The starting design was a 91-residue minibinder directed at a helix-turn-helix domain protein from Clostridium.

Target sequence: MEEYKTADRMRHDKKKVMTVSQFMEEYCIGHNKAYELIHCKDFPVVFCGRKALIIRNKVDEWFLEHLGEKF

Starting design: SPHHLSEEESRRLFLRLFRLMRELVRNLRAKNYREARRILRELIRLMRRSRGMPKKYRKFLRRMIRELEKPANKSGDKEVKRLIAELLAAQ

All structures and outcomes here were computed rather than measured, and remain plausible but untested predictions.

The binder sat on the target through helices 1 and 3. Binder residues F14, L15, F18, K56, Y57 and F60 covered a largely hydrophobic surface formed by target Y27, D60, F63, L64, L67 and F71. Along helix 1, R11 and R22 formed salt bridges with target E65 and D60, respectively, and R29 lay against target E25.

## Candidate 1: F60Y

F60Y ranked far lower than the start. In helix 3, F60 had nestled against target F63, L67 and F71, whereas the tyrosine variant could not be placed reliably. The added hydroxyl was probably hard to accommodate among these nonpolar side chains.

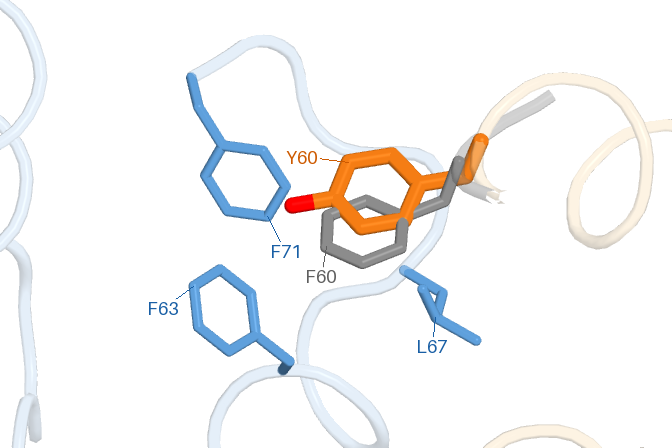
F60Y beside target F63, L67 and F71, with the old side chain in gray, the new one in orange and target residues in blue. Dashes in these pictures mark polar contacts in a single prediction; only those that persist from model to model count as bonds in the text.

## Candidate 2: E67L

E67L left the ranking essentially unchanged and was not kept. Both side chains rested on target C28 from helix 3, suggesting that this contact was indifferent to charge.

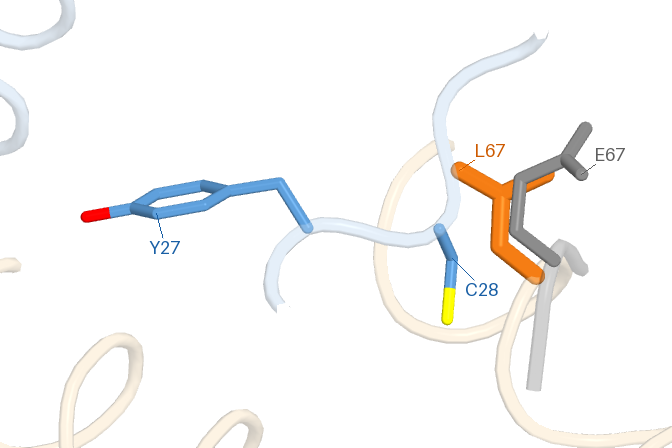
E67L with target Y27 and C28.

## Candidate 3: R22G

R22G was predicted to destabilize the complex severely. Binder R22 had lain against target E26 and Y27, hydrogen-bonded to Y27 and paired with D60. Glycine, which has no side chain for these interactions and also tends to weaken helices, gave no dependable binding mode.

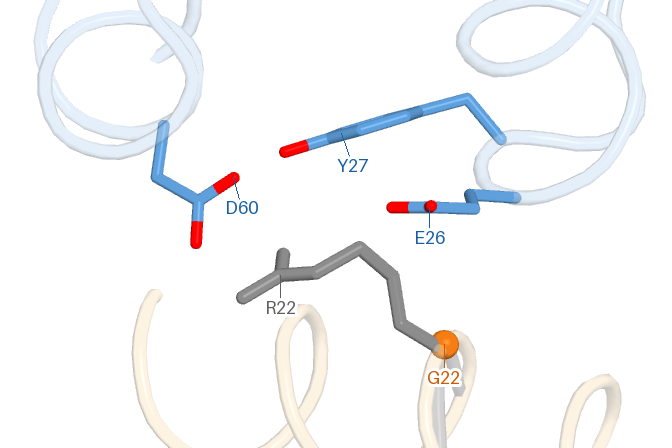
R22G laid onto the earlier design's pose, with target E26, Y27 and D60.

## Candidate 4: K56R

K56R outperformed the start in silico and became the best design so far. Lysine and arginine both contacted target L67 from helix 3. The broader guanidinium group may have covered the leucine better, although the contacts alone did not explain the gain.

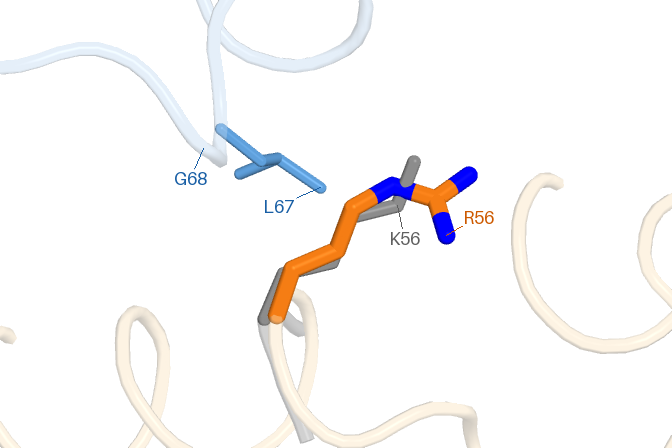
K56R with target L67 and G68.

## Candidate 5: P71M

Added to the K56R design, P71M was computed to be neutral and was set aside. Like proline, methionine only grazed target C28 from helix 3. Elsewhere, binder R29 exchanged its salt bridge with target E25 for a hydrogen bond to that residue's backbone.

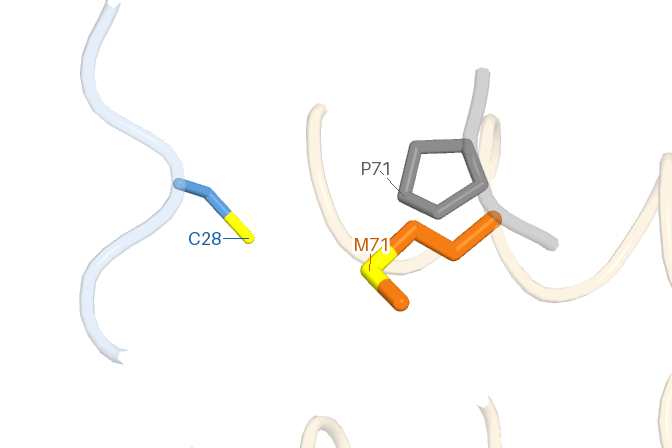
P71M with target C28.

## Candidate 6: L17I+L24F

The calculation favored L17I+L24F, and both edits were carried forward with K56R. Neither helix 1 position held a steady contact with the target before or after. Altered packing within the binder was a possible cause, but the two edits' contributions could not be separated.

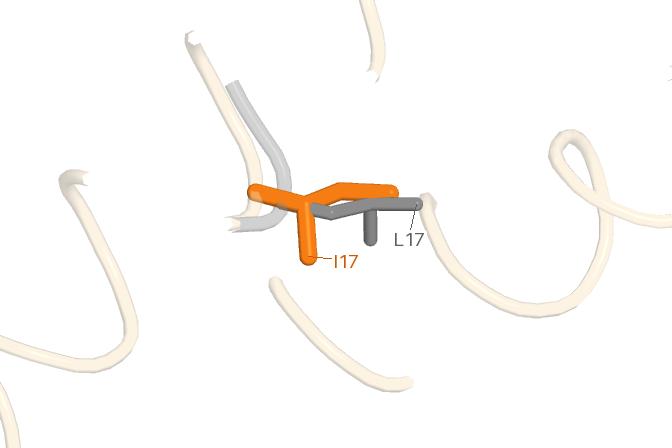
L17I, with no target residue close enough to be drawn.

## Candidate 7: R22K

R22K ranked lower than the best design so far. Lysine preserved the salt bridge to target D60 and both the hydrogen bond and packing with Y27, but lost contact with E26. Positive charge thus appeared to do only part of the job, with arginine's longer reach and flat end group supplying the rest.

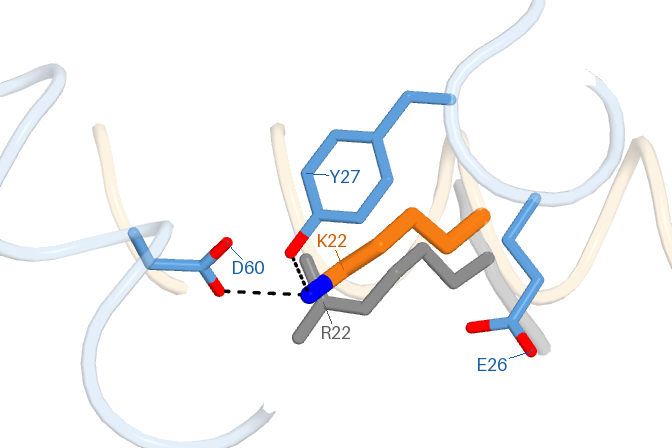
R22K with target E26, Y27 and D60.

## Candidate 8: E8A

E8A made no appreciable difference to the ranking and was not retained. Neither side chain at this helix 1 position consistently met the target, so there was little at the interface to gain or lose.

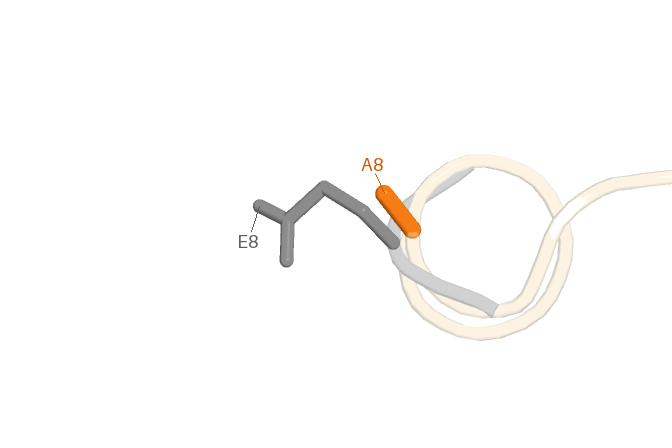
E8A, with no target residue near enough to show.

## Candidate 9: R11D

R11D ranked level with the best design so far, which kept its arginine. Aspartate still touched target L64 but gave up salt bridges to E61 and E65, while binder R56 gained a contact with target G68. Tolerance of a charge reversal suggested that these bridges contributed little, as is common for ion pairs exposed to water.

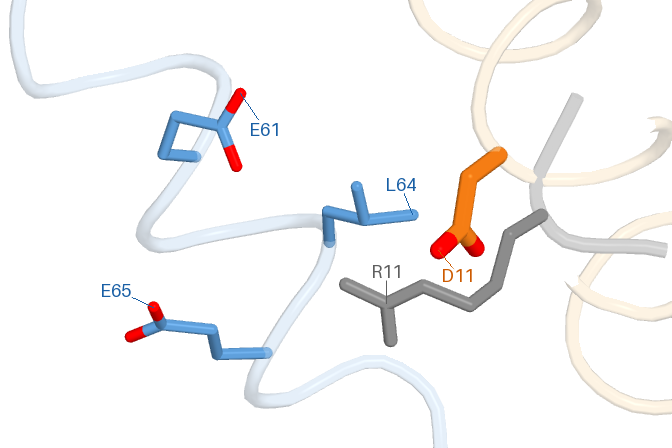
R11D with target E61, L64 and E65.

## Candidate 10: F60I

F60I was computed to be unfavorable. Isoleucine held on to target L67 and F71 but no longer reached F63. Binder F14, R63 and M64 picked up contacts with target F63, F71 and Y27, respectively, yet these apparently could not make up for replacing the ring with a shorter, branched side chain.

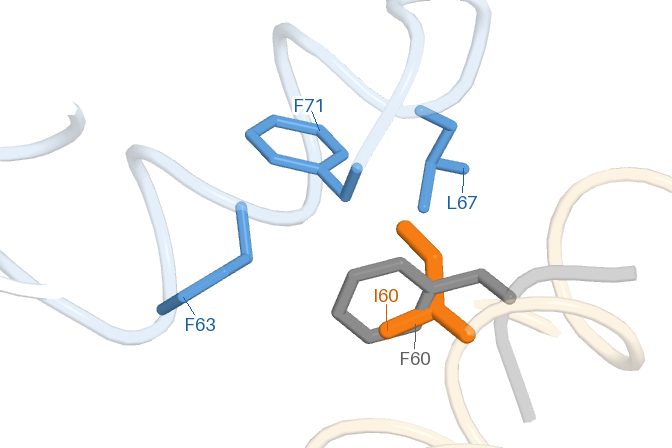
F60I with target F63, L67 and F71.

## Candidate 11: F18L+M53L

With F18L+M53L the ranking hardly moved, and neither edit was kept. Binder F18 had contacted target Y27, D60 and F63, of which leucine retained only D60. New contacts from binder F14 to target F63 and from binder M64 to target Y27 may have compensated. Position 53, in a binder loop, had no lasting target contact in either form.

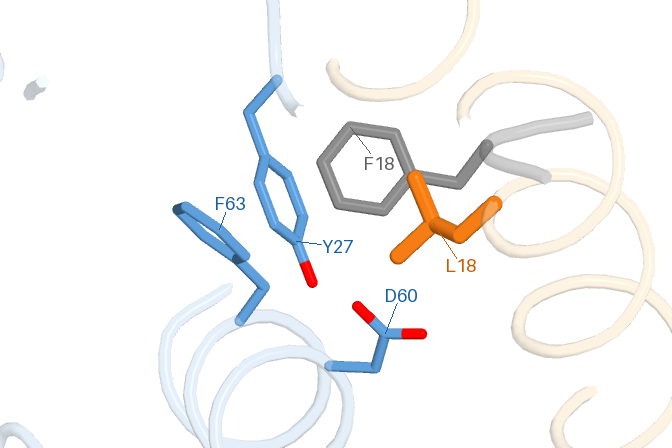
F18L with target Y27, D60 and F63.

## Candidate 12: A85K

The calculation neither favored nor disfavored A85K, and it was dropped. Neither residue engaged the target steadily from helix 4, so the added charge presumably found no partner there.

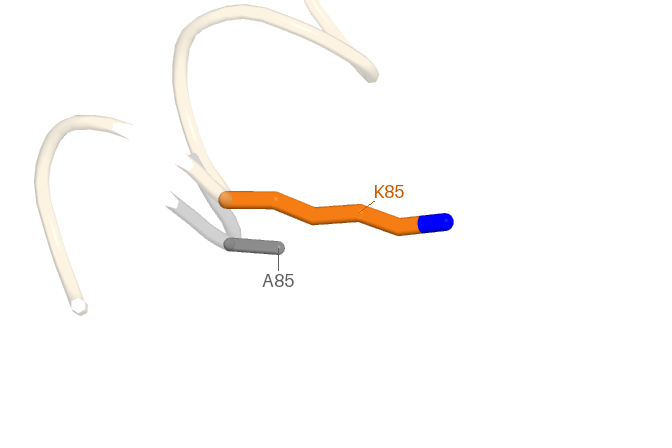
A85K, with no target residue within drawing distance.

## Candidate 13: R22D

R22D underperformed by a wide margin in silico. Arginine's network with target E26, Y27 and D60 gave way to a complex with no well-defined arrangement. Aspartate was probably too short to span these residues, and its charge would be expected to repel the two acidic ones.

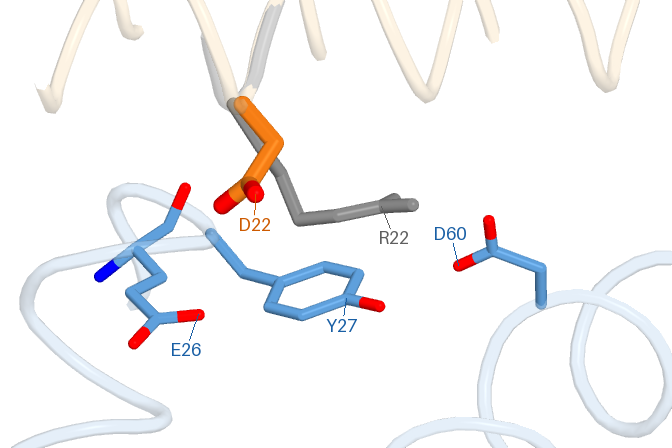
R22D laid onto the earlier design's pose, with target E26, Y27 and D60.

## Candidate 14: F18Y+F60K

F18Y+F60K was strongly disfavored by the calculation. The two phenylalanines had both touched target F63 and between them covered Y27, D60, L67 and F71; the variant could not be positioned with confidence. Placing lysine's charge on a hydrophobic patch was a plausible cause, but neither edit was tested alone.

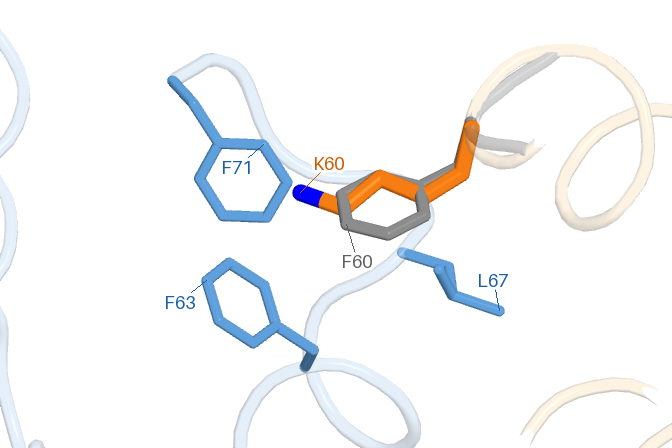
F60K laid onto the earlier design's pose, with target F63, L67 and F71.

## Candidate 15: F60D

F60D ranked far lower than the best design so far. Aspartate stayed against target L67 and hydrogen-bonded to the backbone of G68, but lost F63 and F71. Neither that bond nor a new contact between binder M64 and target F63 seemed to repay the loss of aromatic packing and the cost of a carboxylate in nonpolar surroundings.

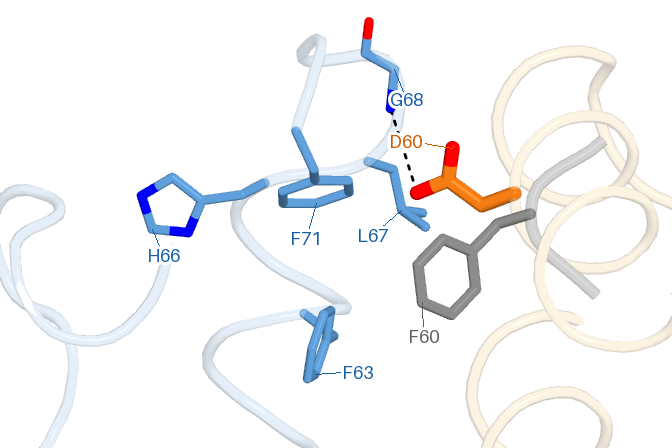
F60D with target F63, H66, L67, G68 and F71.

## Candidate 16: R29K

R29K was predicted to leave the stability of the complex about the same and was not adopted. Lysine reproduced both the packing and the salt bridge with target E25, so either basic residue appeared adequate at this point on helix 1.

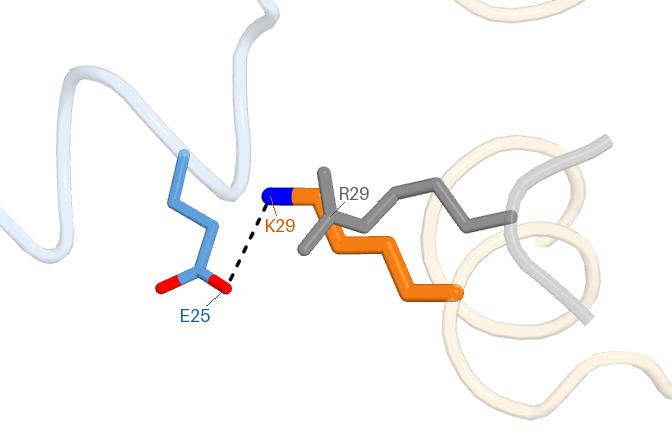
R29K with target E25.

## Candidate 17: F18M

F18M was predicted to stabilize the complex and joined the edits carried forward. Methionine maintained contact with target Y27 and D60 while giving up F63, and binder M64 came to rest on target Y27. Leucine had also been accompanied by that M64 contact in candidate 11, but had itself lost Y27. A flexible, unbranched chain may have let both binder positions reach the tyrosine.

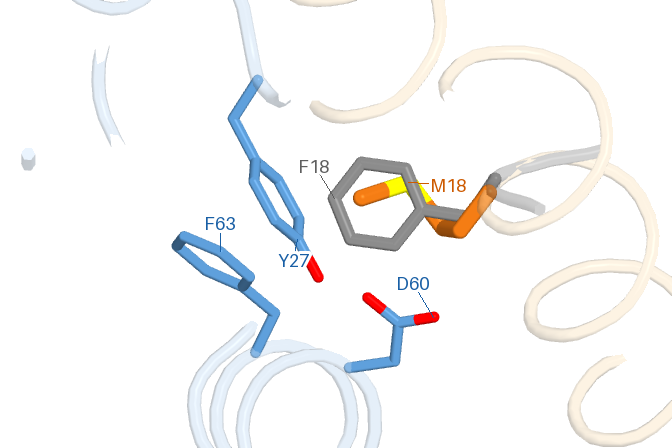
F18M with target Y27, D60 and F63.

## Candidate 18: M18R

M18R was computed to be highly unfavorable, so methionine stayed. It had fitted against target Y27 and D60, whereas arginine yielded no trustworthy placement. Although target D60 offered a potential ionic partner, a bulky charged group probably suited this partly nonpolar site poorly, especially one helical turn from binder R22.

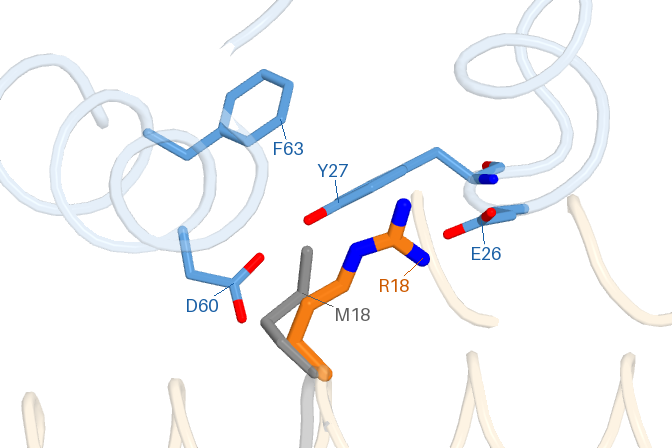
M18R laid onto the earlier design's pose, with target E26, Y27, D60 and F63.

## The resulting design and its interface

The best design overall was candidate 17, which carried L17I+F18M+L24F+K56R and ranked far higher than the start.

Final sequence: SPHHLSEEESRRLFLRIMRLMREFVRNLRAKNYREARRILRELIRLMRRSRGMPKRYRKFLRRMIRELEKPANKSGDKEVKRLIAELLAAQ

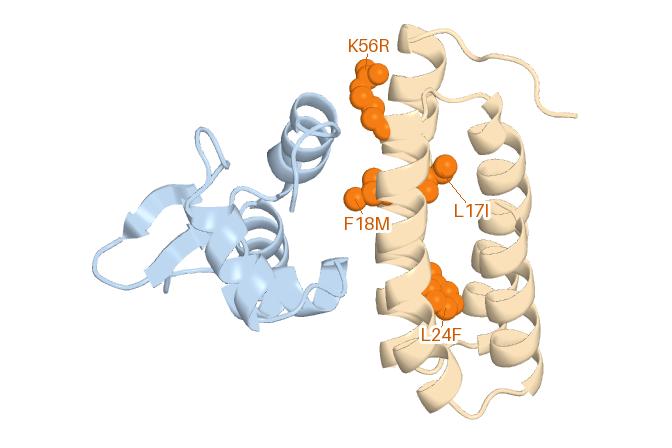
The whole final complex, with the target in pale blue, the binder in pale orange and side chains that differ from the start as orange spheres.

The predictions favored a binder with two anchors: phenylalanine at position 60, against target F63, L67 and F71, and arginine at position 22, spanning target E26, Y27 and D60. Even conservative replacements of either ranked lower. Binder position 18 was best served by a nonpolar side chain, with methionine ahead of phenylalanine, and position 56 by arginine rather than lysine. The L17I+L24F pair helped without steady target contact. Binder F14, L15, Y57 and M64 completed the confidently modelled hydrophobic interface but were never varied, while the salt-bridging positions 11 and 29 tolerated the edits tried.

The changes to avoid, according to the calculations, were a hydroxyl, a charge or a smaller side chain at binder position 60, glycine or an acid at position 22, and arginine at position 18.